# Shaping a nanobody against an ArsR family regulator

A glycine lies on an exposed helix of our target, an ArsR family transcriptional regulator from a Candidatus Lokiarchaeota archaeon. Having no side chain, it lets a binder come close to the helix backbone. Every structure and binding outcome described here is computed rather than measured.

Target sequence: MDNLENITASFLKLLSDPLRLSIIGYLKDNPSSISQIQEDFNLSQSYVSHQLKKLVTAGLIEYVREGKNKIAHIKNENIHKLIGIIKSYVIHLEKQKIQNIANLEKQESIEDFGNFF

Starting nanobody: QVQLAETGGGLVQPGGARTLSCAASESISSFLIMGWYRQAPGKPRELVAEIWVDIIPVYGDSLKGRFTISRDNAANTVNLQMNNLAPEDTALYYCNAVRERRGRVSDYWGQGTQVTVSS

A model of the two together, with the target as the first chain:
Amino acid sequence: MDNLENITASFLKLLSDPLRLSIIGYLKDNPSSISQIQEDFNLSQSYVSHQLKKLVTAGLIEYVREGKNKIAHIKNENIHKLIGIIKSYVIHLEKQKIQNIANLEKQESIEDFGNFF
Amino acid sequence: QVQLAETGGGLVQPGGARTLSCAASESISSFLIMGWYRQAPGKPRELVAEIWVDIIPVYGDSLKGRFTISRDNAANTVNLQMNNLAPEDTALYYCNAVRERRGRVSDYWGQGTQVTVSS
């Protein structure tokens, strides 16, 4: 039996691809065929098909037939909340880096000013 | 394009309370993060509170417990309830919104509303 750490790590590796993240985000508002994703992302059909297969196998998207086309849909909208929280935390960390740099520069400027007097 | 308008500032006595409101020109649901920053004279701008993905409130280190952020979907506003105000809370309070689309991040700011706590 796999432990939860290994299962979680495998899931995170699935999400660690910028293109797969972009496709998941795209499908939130744009359920789409493979052809539509190819066109909008300017990618080959085989590459898009490969990426979508990974997302289907992981249970994140599903295909629904609409006429003669298969349309990719997000299977459970909670994935958007999860990814959004991760992105928000990344932005939070980047904001802290910017603030820390600004504080160090302010301290250096105050010290330099003090040396003139 | 995206416009944020703060209201609710003004003069408050120590120990008093005030609610700030931020109205957005687009649905607040379209933003990844919405929140409030403040800047006192001579100090860097600092996080007061923000909401991640309409779910997780995050507060600045010294402000948790006195300040509460919330969303009002009907009014399309993000509100900051400030309690037990002290002179140290005197600052220009800014609404902030962050949008993310396909990896691109856009950062929007209001003009700010002044909160002044008398000594």

Numbering runs sequentially along each chain, not by an antibody scheme. The glycine is target G84, and binder L32 in CDR1 and V53 in CDR2 both rest against it. Each mutant is compared with the parent sequence, meaning the best design so far.

## 1. V53->P, D54->E, E100->D

Once these changes are made, the binder is predicted to grip far more loosely than the parent sequence. Originally, V53 covers target K81, G84 and I85, E100 pairs with target K87, and D54 has no steady partner. The mutant cannot be placed reliably, so its contacts offer no explanation.

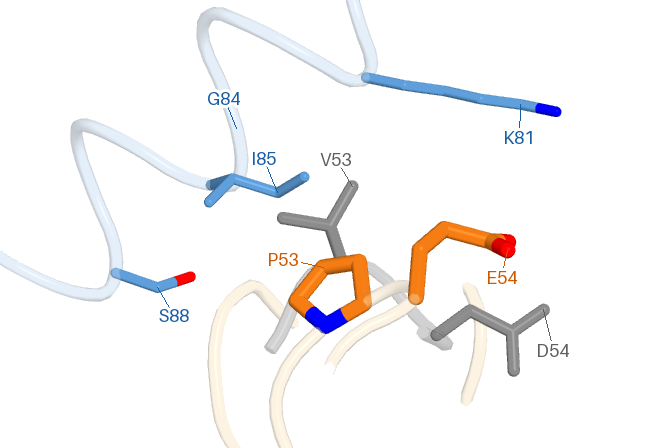
V53->P and D54->E near target K81, G84 and I85, with old side chains gray, new ones orange and target residues blue. Only one of the repeated predictions is pictured each time, with dashes for its possible hydrogen bonds; the text goes by what most predictions agree on, which may be fewer bonds.

## 2. L32->M, E100->D

In silico, affinity is on par with the parent sequence, which stays. M32 keeps the leucine's contact with target K87 but not with G84. In CDR3, D100 preserves the salt bridge to that lysine, suggesting that either acid can reach it.

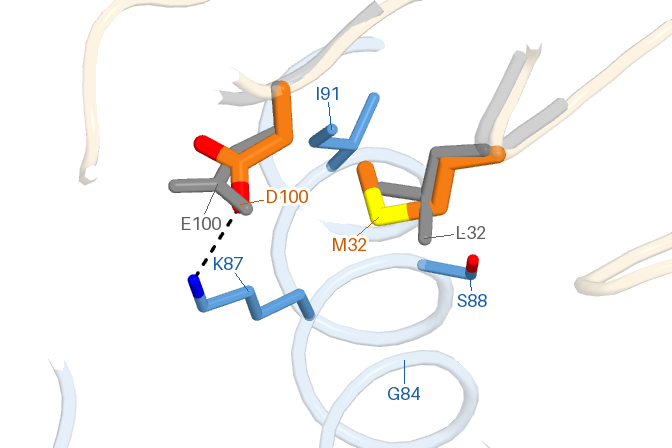
L32->M and E100->D beside target G84 and K87.

## 3. I33->T, V58->I

The predicted effect is much weaker binding. In the parent sequence, I33 lies against target S88 and I91, while V58 grazes target H92. No dependable pose emerges for the mutant. A smaller, polar threonine may cover target I91 poorly, though neither change is tested alone.

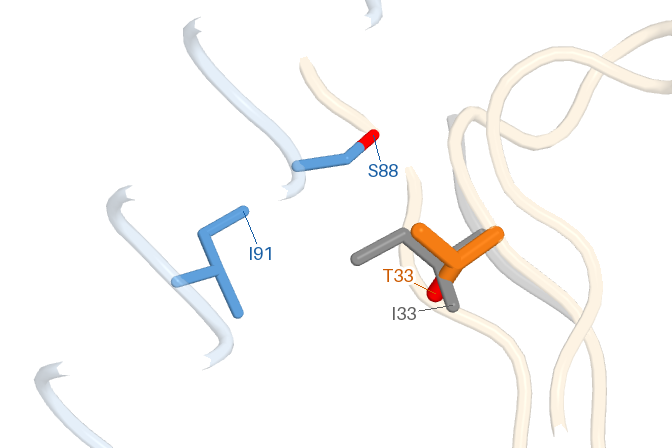
I33->T beside target S88 and I91.

## 4. L32->R, W52->H, V98->F

These substitutions sharply reduce modelled affinity, leaving the binder's placement uncertain. W52 normally spans target S88, Y89 and H92, a broad surface for histidine to cover. R32 may be repelled by target K87, and F98 adds bulk where valine only brushes target I91 and K95. Any of these could contribute.

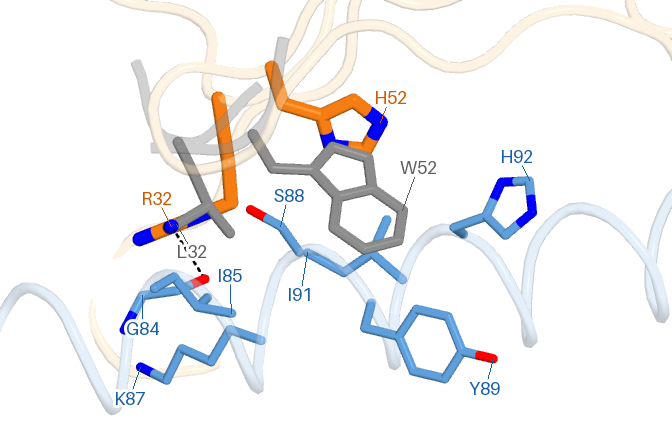
L32->R and W52->H near target K87, S88, Y89 and H92.

## 5. V53->P, E100->Y

The computed effect on binding is strongly unfavorable, and no convincing complex forms. Tyrosine lacks the charge that pairs E100 with target K87, while proline replaces the valine beside target G84. Losing the salt bridge is a plausible cause, but the two changes cannot be separated.

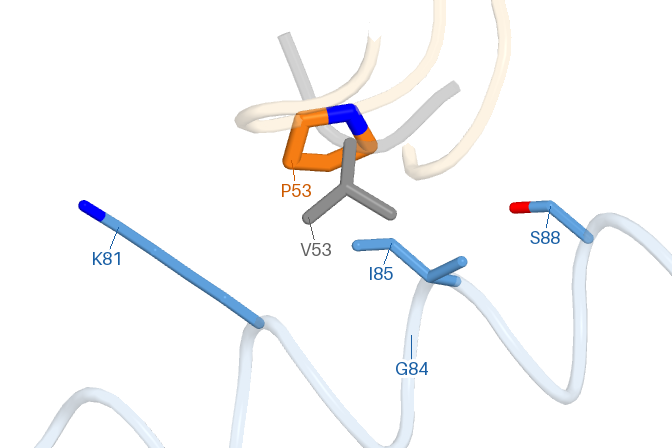
V53->P laid onto the earlier design's pose, near target K81, G84 and I85.

## 6. D54->E, R102->Y, D107->M

With these changes, the binder is expected to hold the target more tightly, and the mutant becomes the parent sequence. None of the old residues has a steady contact. E54 still has none, but in CDR3, Y102 now meets target Y26 and M107 meets target F113. Binder Y37 and W109 also gain contacts with target I110 and E111, respectively. Replacing idle charges with side chains that can lie against aromatic rings probably helps.

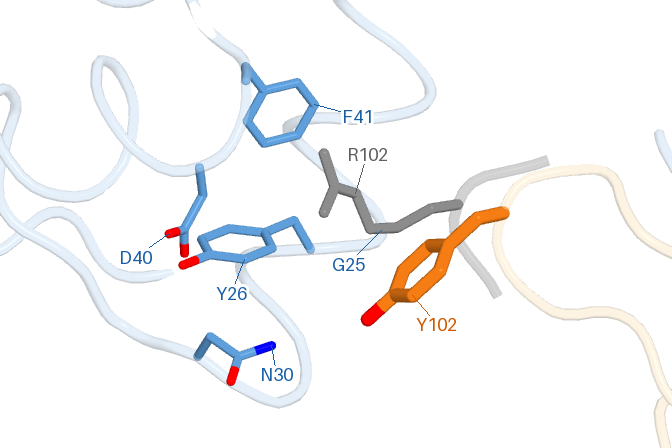
R102->Y near target G25, Y26 and N30.

## 7. V53->P, I55->D

Computed affinity improves, and both changes carry forward. P53 keeps only the valine's contact with target G84, and D55 gives up the isoleucine's faint touch on target K81. Elsewhere, binder E54 settles against target K81 and binder E50 gains a hydrogen bond to target H92. The benefit may come from a subtle reshaping of CDR2. Notice that this proline also appears in mutants 1 and 5, so the accompanying residues evidently matter.

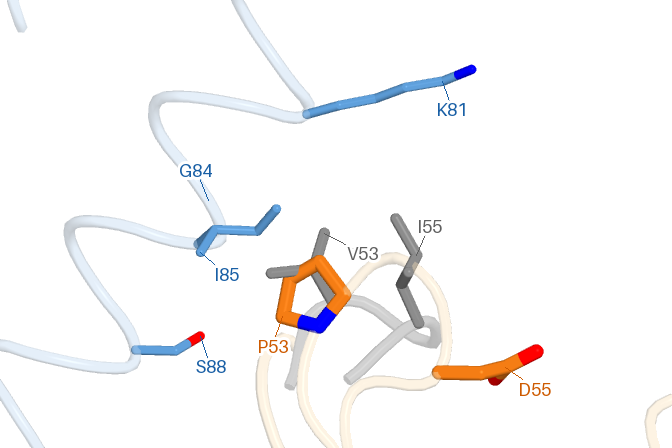
V53->P and I55->D near target K81, G84 and I85.

## 8. V58->F, Y102->L

Predicted binding gets neither stronger nor weaker, so the parent sequence stays. F58 makes fuller contact with target H92 than valine does, but binder E50 loses its hydrogen bond to that histidine, perhaps an even trade. L102 covers target G25 and Y26 as tyrosine does, suggesting that this patch also accepts an aliphatic side chain.

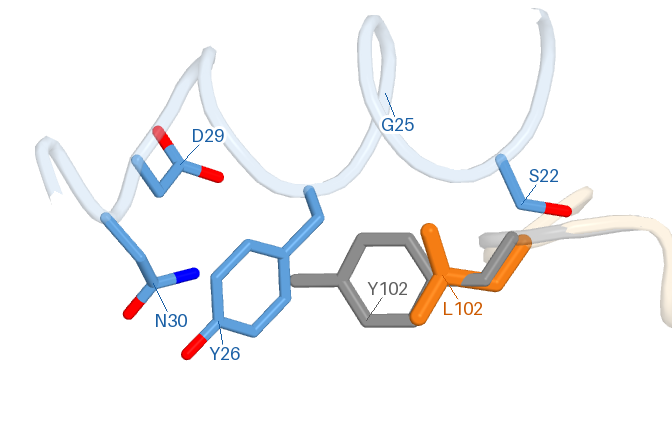
Y102->L beside target G25 and Y26.

## 9. V98->I, E100->D

This pair enhances modelled affinity and joins the parent sequence. One carbon larger than valine, I98 turns a glancing touch on target I91 into hydrophobic packing, while D100 retains the bridge to target K87. Binder E54 now reaches target I85 and binder Y102 reaches target S22, although E50 loses its hydrogen bond to target H92. Since E100->D brings no evident gain in mutant 2, I98 is the likelier contributor, but the backgrounds differ.

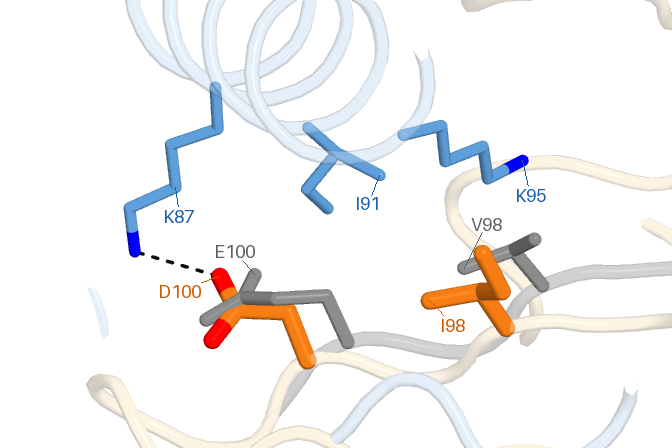
V98->I and E100->D near target K87, I91 and K95.

## 10. E54->D, M107->D

The prediction for these reversions is unfavorable. D54 forms a salt bridge with target K81 in place of the glutamate's packing on target K81 and I85. D107 loses the methionine's by now marginal contact with target K95 and G114, and the binder shifts. The new ion pair apparently fails to repay what is lost.

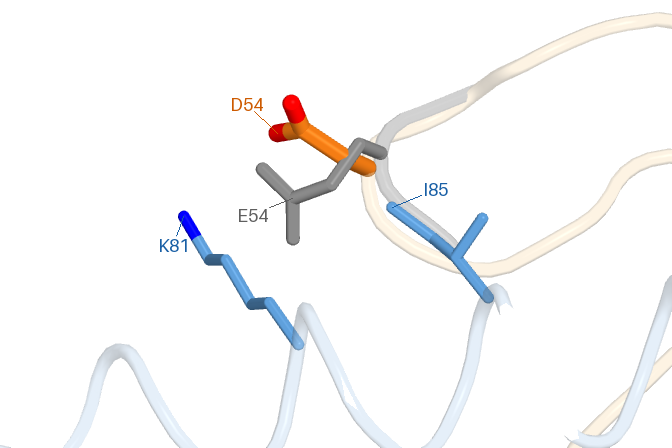
E54->D beside target K81 and I85.

## 11. D100->T, Y102->F

After these changes, the modelled grip is looser. T100 cannot form the salt bridge and only skims target K87 and I91. In the parent sequence, Y102 lies across target S22, G25 and Y26, with a backbone hydrogen bond to S22 and another hydrogen bond to target N30. F102 makes neither bond and touches target Y26 and F41. Either loss could matter, despite a new hydrogen bond from binder W109 to the backbone of target E111.

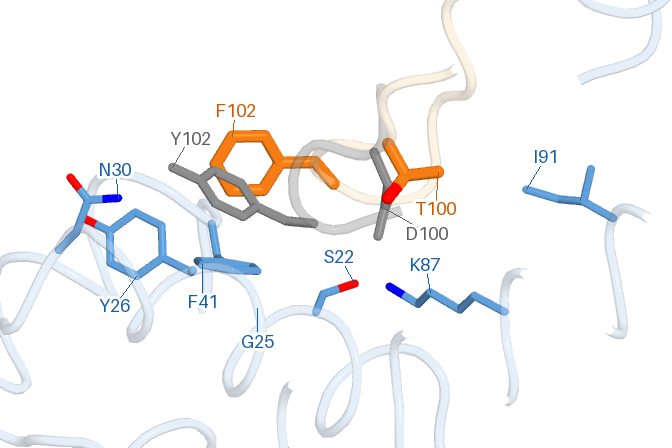
D100->T and Y102->F with target Y26, N30, F41 and K87.

## 12. L32->M, I56->D

In silico, affinity declines steeply, and the mutant has no trustworthy pose. L32 ordinarily contacts target G84 and K87, and I56 rests on target I85. Because mutant 2 tolerates M32, suspicion falls on D56, which would put a charge against a hydrophobic side chain.

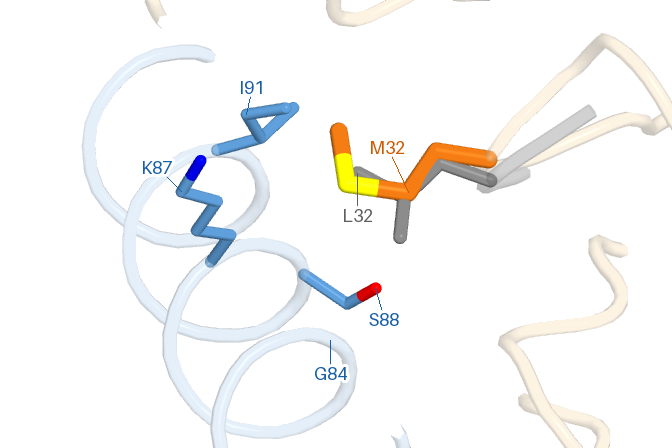
L32->M beside target G84 and K87.

## 13. Y102->R, M107->E

The expected result is weaker binding. R102 still touches target Y26 but lacks the tyrosine's hydrogen bonds and wider packing. E107 turns a light contact with target K95 into a salt bridge. As in mutant 10, an added ion pair seems insufficient, perhaps because water competes well for exposed charges.

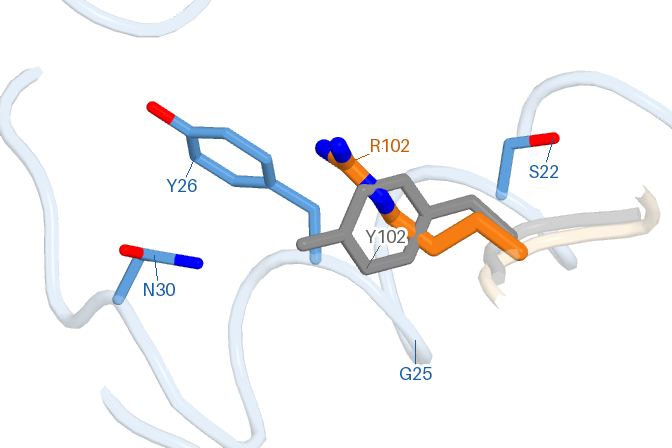
Y102->R near target S22, G25, Y26 and N30.

## 14. P53->H, I56->T

These substitutions lower predicted affinity. H53 keeps the contact with target G84, reaches target K81 and adds a backbone hydrogen bond to target S88. T56, however, lets go of target I85. Together with mutant 12, this suggests that binder position 56 needs a hydrophobic side chain, although removing the proline may also cost something.

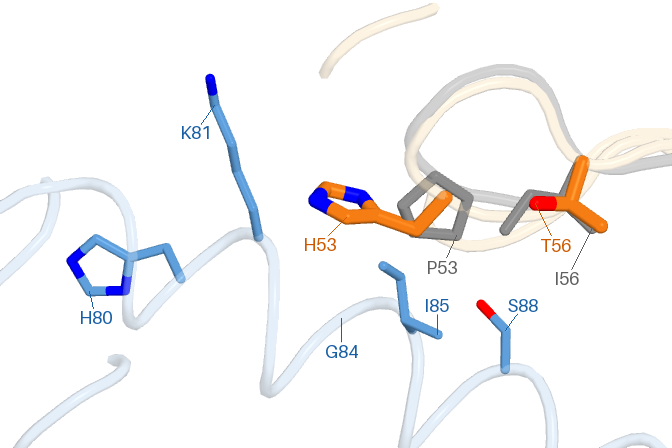
P53->H and I56->T near target K81, G84, I85 and S88.

## 15. E50->W, P53->I

The calculation rates this pair as highly unfavorable and yields no reliable placement. W50 removes the salt bridge to target K95 and introduces a bulky ring, while I53 replaces the proline against target G84. The similar valine fits position 53 in the starting design, so W50 is the stronger suspect.

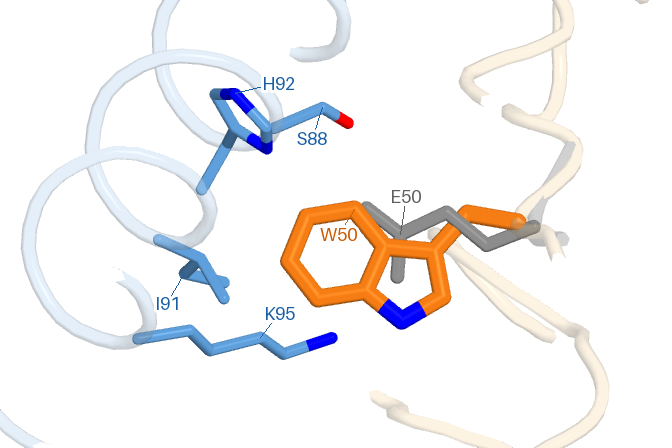
E50->W laid onto the earlier design's pose, near target H92 and K95.

## 16. P53->A, D100->P

Once these changes are in place, the binder is predicted to hold on far more loosely. A53 touches target I85 as well as G84 and makes a backbone hydrogen bond to target S88. P100 abandons target K87, and the unchanged binder Y102 loses target G25, Y26 and N30. Proline at 100 may therefore distort CDR3 besides removing its acid.

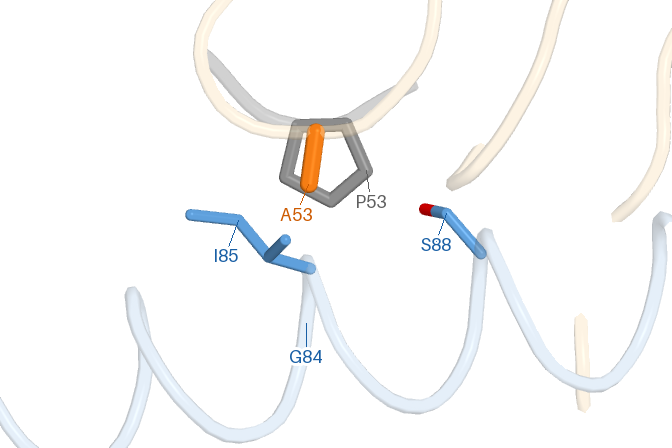
P53->A beside target G84, I85 and S88.

## 17. L32->E, P53->F, Y102->K

Computed affinity falls far below that of the parent sequence. E32 leaves target G84 and K87 for target I91, F53 covers target G84 and I85, and both make backbone hydrogen bonds to target S88. Binder I98 also gains target K95, but K102 keeps none of the tyrosine's contacts. Losing that patch, and placing a charge at 32, plausibly outweighs the additions.

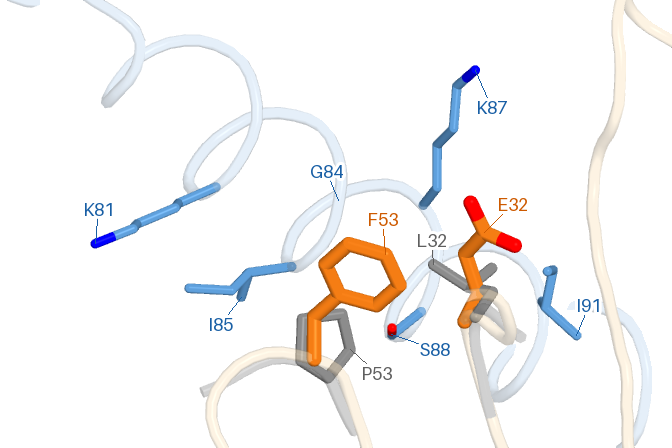
L32->E and P53->F near target G84, S88 and I91, with the old binder laid onto the mutant's pose.

## What this target wants

The best design is mutant 9, whose predicted binding is far better than the starting nanobody's, with a confidently modelled interface. It carries V53->P, D54->E, I55->D, V98->I, E100->D, R102->Y and D107->M.

Final sequence: QVQLAETGGGLVQPGGARTLSCAASESISSFLIMGWYRQAPGKPRELVAEIWPEDIPVYGDSLKGRFTISRDNAANTVNLQMNNLAPEDTALYYCNAIRDRYGRVSMYWGQGTQVTVSS

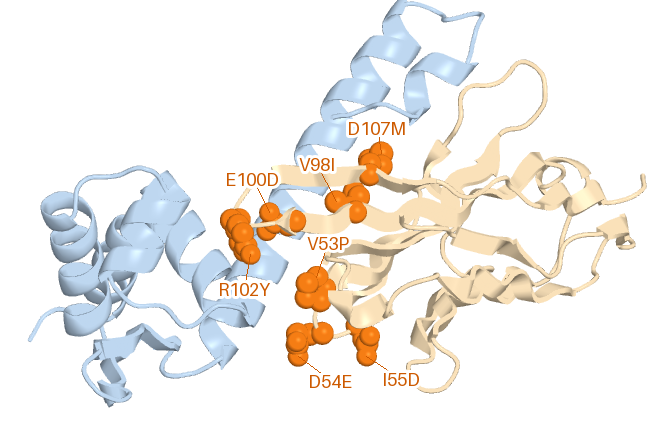
The final complex, with the target pale blue, the binder pale orange and side chains that differ from the start as orange spheres.

The predictions favor nonpolar cover along the helix bearing target G84. Binder L32 and P53 lie over the glycine, I56 meets target I85, I33 and I98 meet target I91, and the broad ring of W52 spans target S88, Y89 and H92. Acids complete this surface: E50 pairs with target K95, which also hydrogen bonds to binder Y37, and aspartate or glutamate at 100 pairs with target K87. Glutamate at 54 has the length to lie against target K81 and I85.

They also favor an uncharged side chain at binder position 102 that covers target G25 and Y26. Leucine appears tolerated, while tyrosine adds hydrogen bonds to target S22 and N30 in the final design.

Predicted binding suffers in mutants that put polar residues at binder positions 33 or 56, place charges at 32 or 102, shrink W52, or remove the acids at 50 or 100. Extra salt bridges or hydrogen bonds elsewhere do not reliably compensate. These lessons all come from combined changes, and context counts: the three changes that fare so poorly in mutant 1 are all present in the best design.